Engineer: What chemical problem does this site pose for a binder?

Analyst: It mixes two surfaces. Greasy side chains sit close to lysines, arginines and acids, and polar loops run along the edge. A binder has to cover the greasy parts without stranding charges, and place its own charges opposite the right partners. The target is the head-tail adaptor protein from Bacteroides thetaiotaomicron, and the binder is a 71-residue helical miniprotein.

Engineer: These are the sequences I have. The target: MVPRERITFEKETKGKNPNGSPRKSYDPIPGLSNVPAERRKAQPNIGDGLNAKEEFIDMKIVLWCRFHQKMMEAFRIAYNNQFYRIIDINRKYQDNSCLITCIKSDT
The starting binder, our first parent sequence: SLEDLSDFERDLLRDLTRFILRISRKAMKLSGNPRYLEIRKKARKAGKEGNLKEAKKIFRELSRVVEEDNQ

Analyst: One caution: structures and binding effects here are all computed predictions, and none is a measurement.

Engineer: Start with helix 3 of the binder. Phe59 packs against target Lys60, Ile87, Thr101 and Ile103, while Asn70 touches Ile46 and Lys53. What do Phe59→Gln and Asn70→Tyr do together?

Analyst: The pair is a poorer predicted binder, so the parent sequence stays. The model finds no trustworthy placement, so there are no new contacts to read. Swapping a greasy ring for a polar Gln beside two isoleucines may contribute, but the two mutations aren't separated.

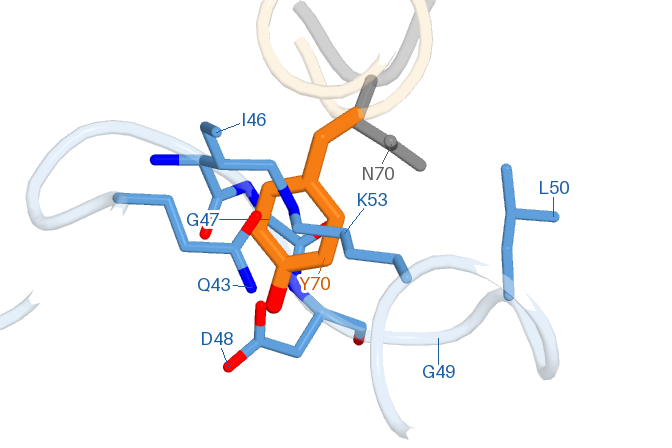
Binder mutation Asn70→Tyr on the earlier design's pose, old side chain gray, new one orange, and target residues, including Ile46 and Lys53, blue. Dashes in these pictures mark polar contacts in a single prediction; the discussion ignores those that don't recur across predictions.

Engineer: Next, Leu30→Lys, at the end of helix 1. Leu30 rests on target Asn51 and Ala52.

Analyst: The variant is predicted to bind about as well as its parent, which is kept. Lys30 still touches Asn51 but loses Ala52. Probably this edge asks little of the side chain, as its neighbours are small or polar.

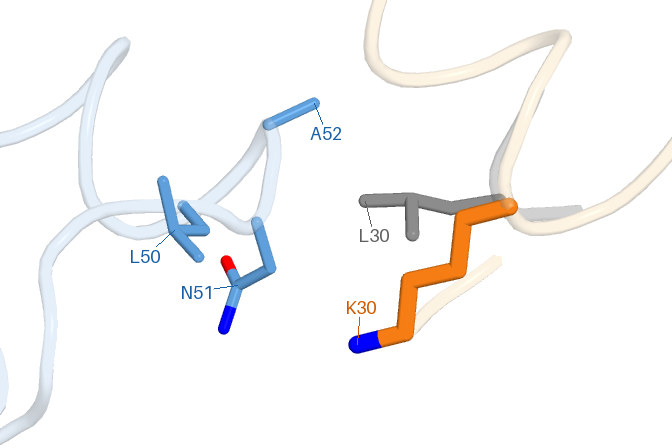
Binder mutation Leu30→Lys near target Leu50, Asn51 and Ala52.

Engineer: And Phe8→His with Leu30→Val? Both are on helix 1: Phe8 packs on target Ala74, and Leu30 is still on Asn51 and Ala52.

Analyst: This one outperforms its parent in silico, and both mutations carry forward. His8 keeps Ala74 and adds a hydrogen bond to the backbone of Glu73, which a Phe side chain can't make. Val30 has no lasting contact. The new hydrogen bond may help, but the pair doesn't show which mutation matters.

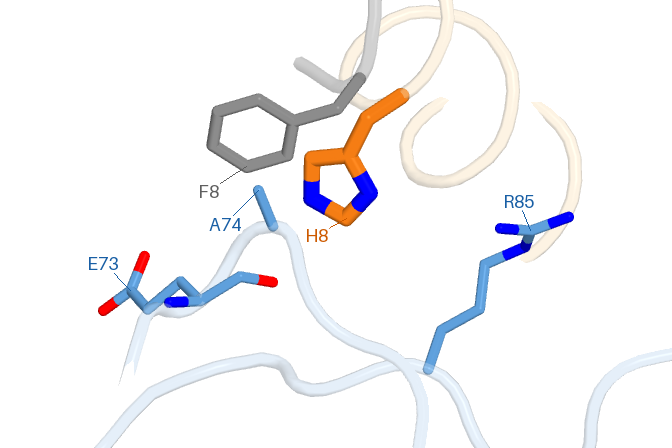
Binder mutation Phe8→His near target Glu73, Ala74 and Arg85.

Engineer: Further along helix 1, Ile23 packs on target Glu55 and Phe56, and Lys26 packs on Glu55 and forms a salt bridge with it. What follows from Ile23→Pro plus Lys26→Arg?

Analyst: The modelled interface deteriorates, and the parent sequence is unchanged. Arg26 keeps a salt bridge, now with Glu54, but Pro23 has no steady contact. Proline is smaller than isoleucine and fits poorly inside a helix, a likely though unisolated cause.

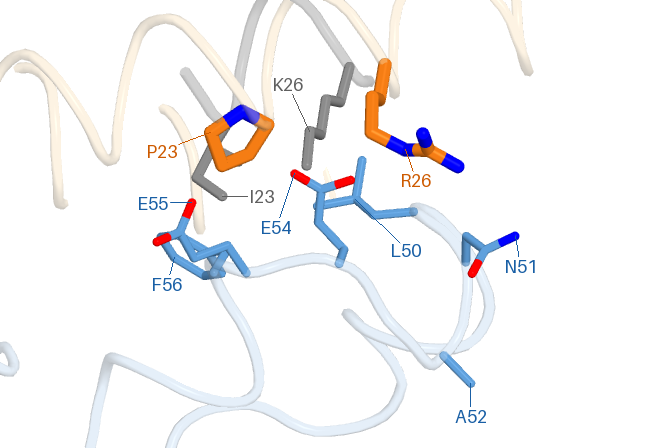
Binder mutations Ile23→Pro and Lys26→Arg near target Glu54, Glu55 and Phe56.

Engineer: Suppose Ile23→Pro comes with His8→Asp instead. His8 has its hydrogen bond to the Glu73 backbone and its packing on Ala74; Ile23 has Glu55 and Phe56.

Analyst: That variant is expected to be a much weaker binder, and it is dropped. No reliable pose emerges, so contacts can't explain the drop. Asp8 would put a negative charge near acidic Glu73, and Pro23 again replaces a greasy residue within a helix; either could hurt.

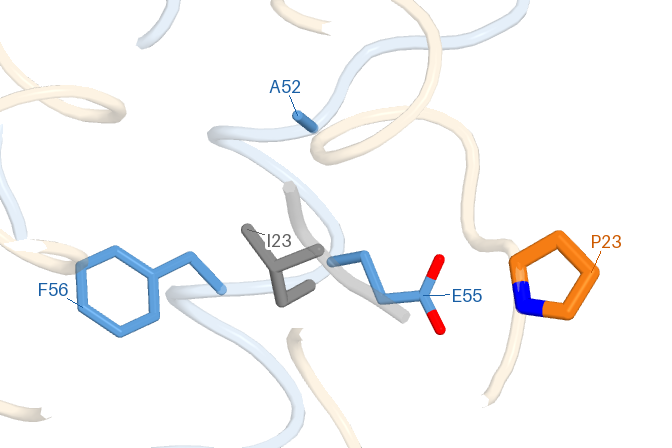
Binder mutation Ile23→Pro on the earlier design's pose, near target Ala52, Glu55 and Phe56.

Engineer: What about the middle of helix 1, with Phe19→Leu and Arg22→Lys? Phe19 packs on target Phe56 and Met59. Arg22 packs on Glu55 and pairs with its charge.

Analyst: It underperforms by a wide margin in silico, so the parent sequence holds. Again the model settles on no dependable pose. Lysine keeps the positive charge, whereas leucine gives up the aromatic ring, so the ring is the likelier loss, though the pair leaves that open.

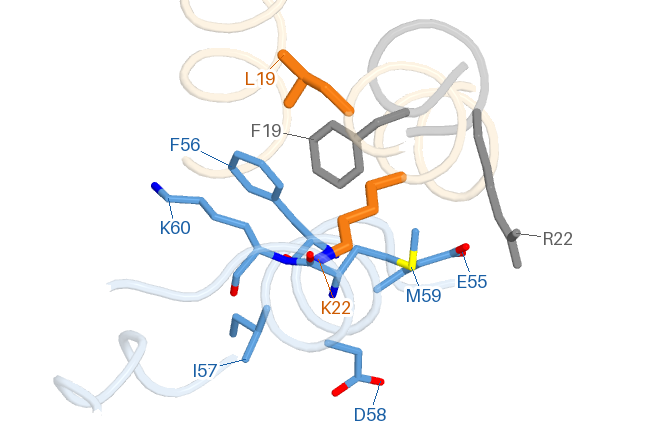
Binder mutations Phe19→Leu and Arg22→Lys on the earlier design's pose, near target Glu55, Phe56 and Met59.

Engineer: Then take position 19 alone: Phe19→Tyr, starting from the same contacts with Phe56 and Met59.

Analyst: This is a better predicted binder, and Tyr19 joins the parent sequence. The ring now packs on Met59, Lys60 and Ile103. Arg22 loses its salt bridge with Glu55, yet the variant still comes out ahead. Tyrosine stays aromatic and adds a polar group, which probably suits a spot where greasy residues meet a lysine.

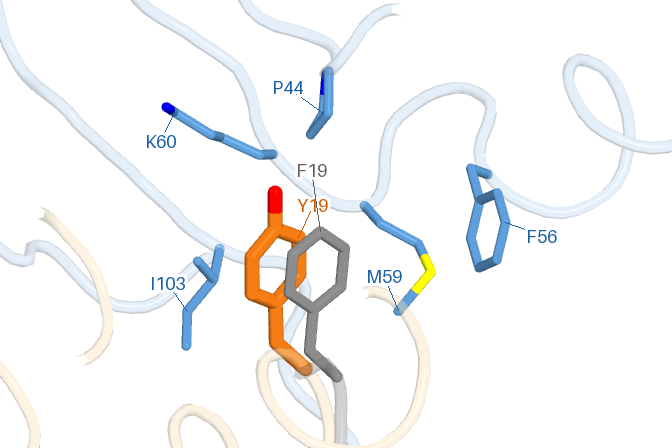
Binder mutation Phe19→Tyr near target Phe56, Met59, Lys60 and Ile103.

Engineer: Back to helix 3, with Lys56→Arg and Phe59→Trp. Lys56 has a salt bridge with target Glu73, a hydrogen bond to the backbone of Ile87 and packing on Ile87. Phe59 covers Lys60, Ile87, Thr101 and Ile103.

Analyst: The predicted binding falls sharply, and neither mutation is kept. Arg56 retains both polar contacts but not the packing. Trp59 holds Lys60 and Ile87 but loses Thr101 and Ile103. The larger ring may simply not fit where phenylalanine does. Arg18 also loses its salt bridge with Asp106.

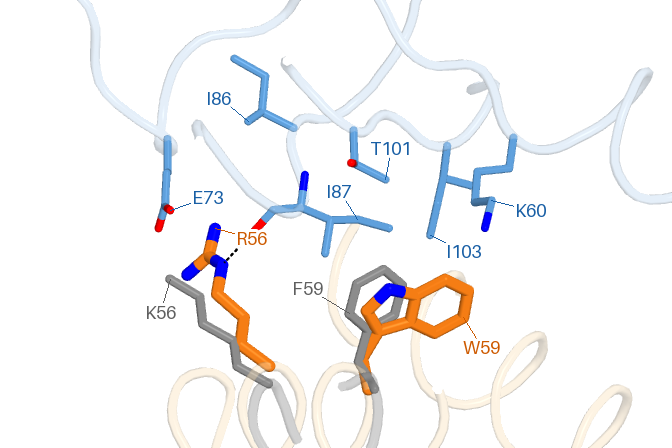
Binder mutations Lys56→Arg and Phe59→Trp near target Lys60, Glu73, Ile87 and Ile103.

Engineer: How do Asp15→Lys on helix 1 and Phe59→Tyr on helix 3 fare? Asp15 forms a salt bridge with target Arg85, packs on Arg85 and Ser105, and hydrogen-bonds to the backbone of Asp106, although that residue's like charge is close. Phe59 has the same four neighbours.

Analyst: No real change in predicted binding, so the parent sequence remains. Lys15 gives up the Arg85 salt bridge and packs on Ile103, Lys104 and Ser105. Tyr59 loses Ile103 but gains a hydrogen bond to Lys60. Gains and losses may cancel, and the pair can't say how.

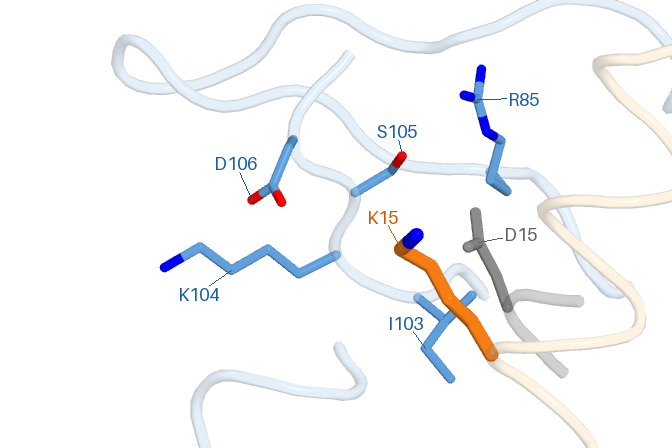
Binder mutation Asp15→Lys near target Arg85, Ile103, Lys104 and Asp106.

Engineer: Now Asp11→Gln on helix 1 with Ser63→Glu on helix 3. Asp11 pairs with target Lys24 and Arg85 and packs on Arg85, but lies near the like charge of Glu12. Ser63 hydrogen-bonds to Lys60.

Analyst: The modelled interface improves, and both mutations are carried forward. Gln11 still packs on Arg85 without the salt bridges or the clash of charge with Glu12. Glu63 forms a salt bridge with Lys60. Opposite charges at position 63 are a plausible source of the gain, but the mutations arrive together.

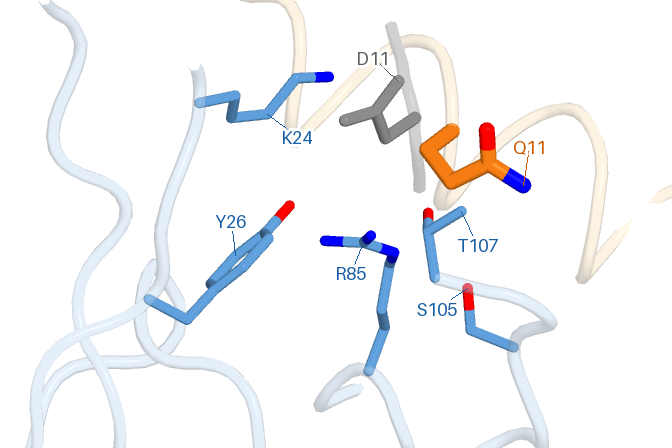
Binder mutation Asp11→Gln near target Lys24, Tyr26 and Arg85.

Engineer: With that background, what does His8→Phe do? His8 now hydrogen-bonds to Arg85 and to the backbone of Glu73 and Ala74, and packs on Ala74 and Arg85.

Analyst: It is predicted to be on a par with the parent sequence, which keeps His8. Phe8 makes no hydrogen bonds but packs on Ala74, Phe75, Arg76 and Arg85. Wider greasy contact probably makes up for the lost polar ones.

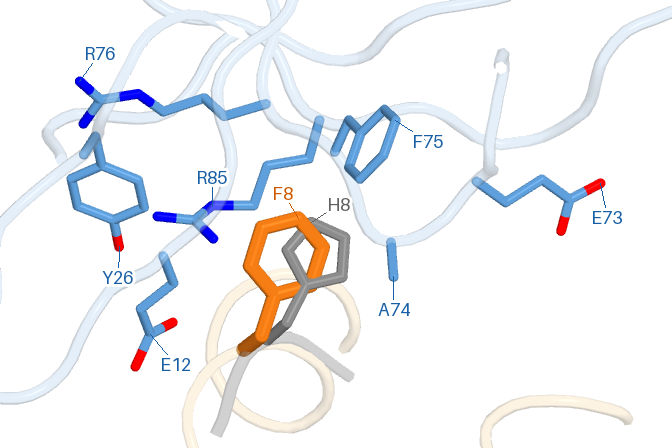
Binder mutation His8→Phe near target Glu73, Ala74, Phe75, Arg76 and Arg85.

Engineer: And Ile23→Met? Ile23 packs on target Phe56.

Analyst: Predicted binding barely moves, and Ile23 stays. Met23 keeps Phe56 and reaches Ile46 too. Both side chains are greasy, which likely explains why the swap is tolerated.

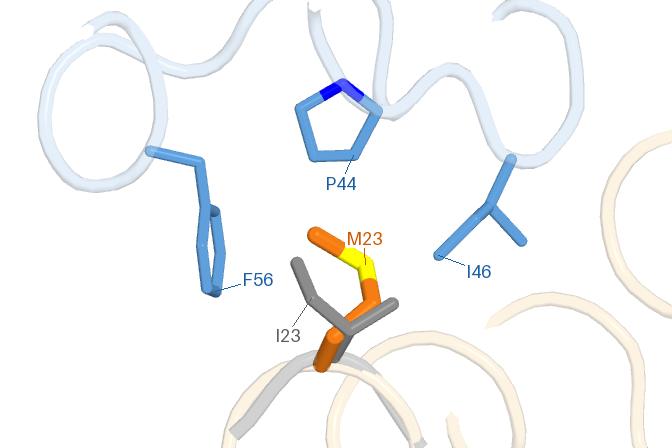
Binder mutation Ile23→Met near target Pro44, Ile46 and Phe56.

Engineer: Consider Leu12→Met on helix 1 and Arg60→Gln on helix 3. Leu12 packs on target Arg85, and Arg60 forms a salt bridge with Asp88.

Analyst: The pair is expected to be a weaker binder, so it isn't adopted. Met12 holds Arg85 and adds Ile87, while Gln60 has no lasting contact. Neutral glutamine can't form the salt bridge, which makes position 60 the likelier culprit, without proof from this pair.

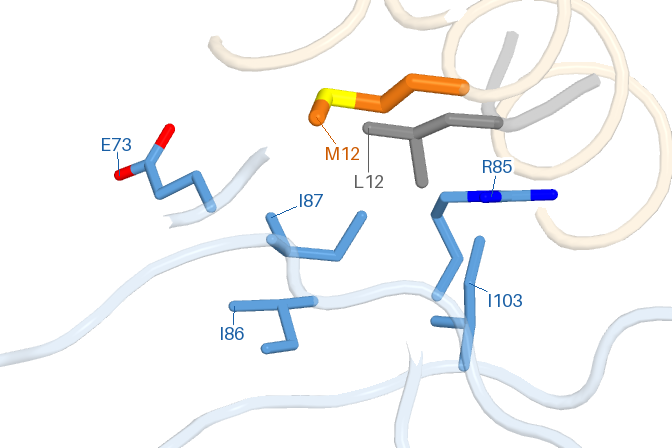
Binder mutation Leu12→Met near target Arg85, Ile86, Ile87 and Ile103.

Engineer: Near the end of helix 3, Asn70 now hydrogen-bonds to the backbone of target Asn45. What about Asn70→Pro?

Analyst: A poorer predicted binder, and this time the mutation stands alone. Pro70 makes no steady contact, and its side chain has no group to replace that hydrogen bond. The parent sequence keeps Asn70.

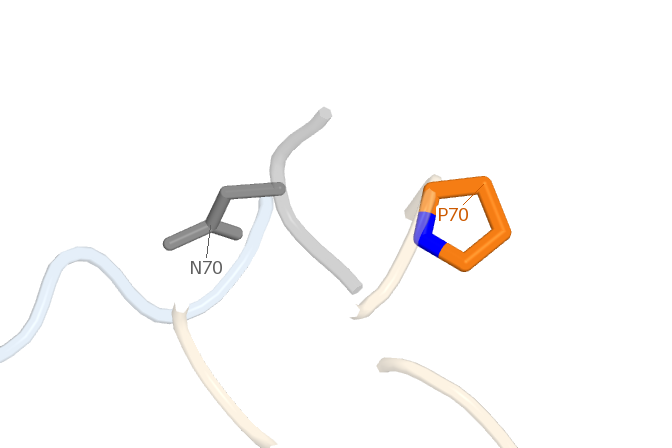
Binder mutation Asn70→Pro, with the old binder laid onto the new pose and no target residue close enough to be drawn.

Engineer: What happens with Tyr19→Phe and Glu63→Ser together? Tyr19 packs on target Met59, Lys60 and Ile103, and Glu63 has its salt bridge with Lys60.

Analyst: In silico the variant underperforms badly, and both residues stay as they are. Phe19 packs on the same three residues, but Ser63 has only a marginal contact with Lys60. Losing a polar group and a charge near that lysine is a reasonable explanation, with the shares unknown.

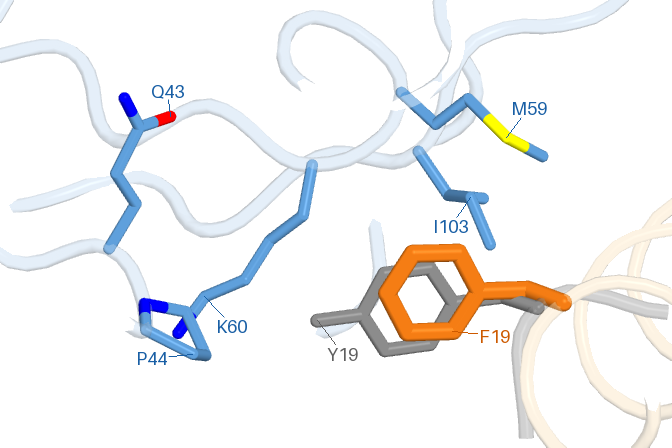
Binder mutation Tyr19→Phe near target Met59, Lys60 and Ile103.

Engineer: Position 8 again: His8→Asn, from the same hydrogen bonds and packing as before.

Analyst: The prediction is essentially level with the parent sequence, so His8 remains. Asn8 packs on Ala74 and hydrogen-bonds to Arg85, but loses the bonds to the target backbone. Keeping one polar contact may be enough here.

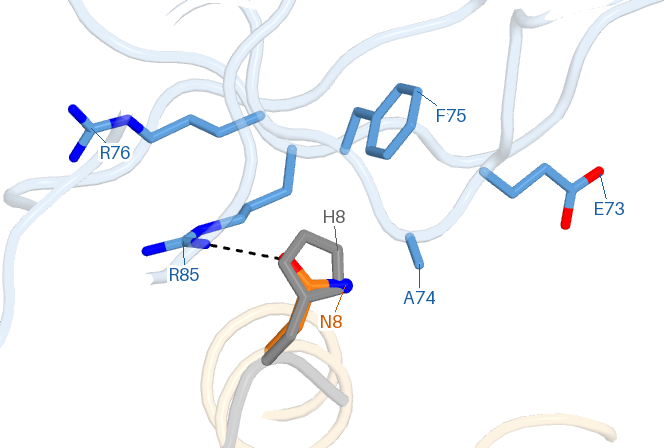
Binder mutation His8→Asn near target Glu73, Ala74, Arg76 and Arg85.

Engineer: And Arg18→Lys with Tyr19→Glu, both on helix 1? Arg18 forms a salt bridge with target Asp106; Tyr19 packs on Met59, Lys60 and Ile103.

Analyst: This is a far poorer predicted binder, and it is set aside. Lys18 makes no steady contact despite its positive charge, and Glu19 touches only Met59 and Ile103. A charged, non-aromatic side chain suits those greasy neighbours badly, though the lost Asp106 salt bridge may count too.

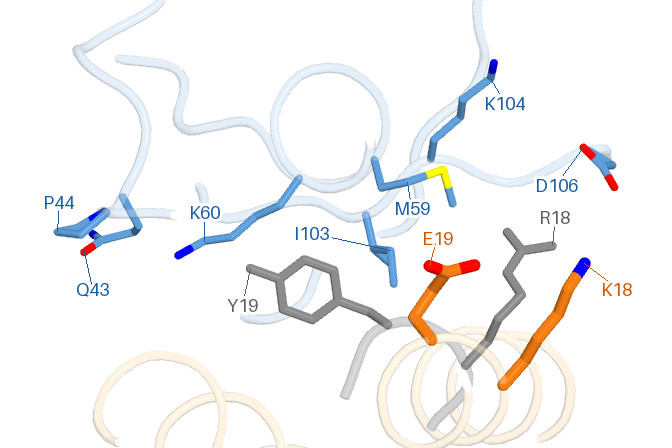
Binder mutations Arg18→Lys and Tyr19→Glu near target Met59, Lys60, Ile103 and Asp106.

Engineer: So where does the parent sequence end up?

Analyst: It carries His8, Gln11, Tyr19, Val30 and Glu63, and is predicted to bind far better than the starting design. The best sequence: SLEDLSDHERQLLRDLTRYILRISRKAMKVSGNPRYLEIRKKARKAGKEGNLKEAKKIFRELERVVEEDNQ

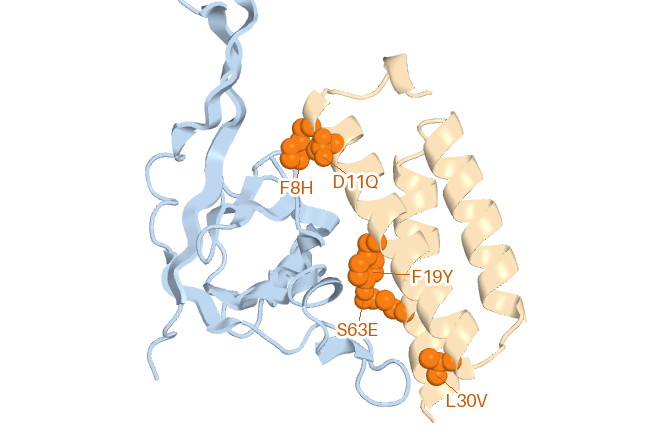
The whole final complex, target pale blue and binder pale orange, with the side chains that differ from the start as orange spheres.

Engineer: What does this target want from a binder?

Analyst: The predictions favor an aromatic centre. Position 19 does best as tyrosine, over Met59, Lys60 and Ile103; phenylalanine, leucine and glutamate all appear in poorer variants, though only the gain from Phe to Tyr is isolated. Position 59 favors a ring the size of phenylalanine's, against Lys60 and Ile87. Tyrosine appears there without net loss, while glutamine and tryptophan come with losses in pairs. Position 23 wants a greasy side chain near Phe56: methionine matches isoleucine, and both variants with proline do worse.

Around that centre, charges should face their opposites: Glu63 to Lys60, Arg60 to Asp88, Arg18 to Asp106, Lys56 to Glu73. These rest on contacts and paired mutations, so their separate worth is uncertain. Asp15 faces Arg85, yet a variant with lysine there holds level. Asn70 is better supported, since proline alone costs predicted binding.

Position 8 is forgiving, as histidine, phenylalanine and asparagine come out alike; aspartate appears only in a much poorer pair. Position 30 also seems to matter little. What to avoid is proline within the helices, a charge at position 19, and trading away several central contacts at once.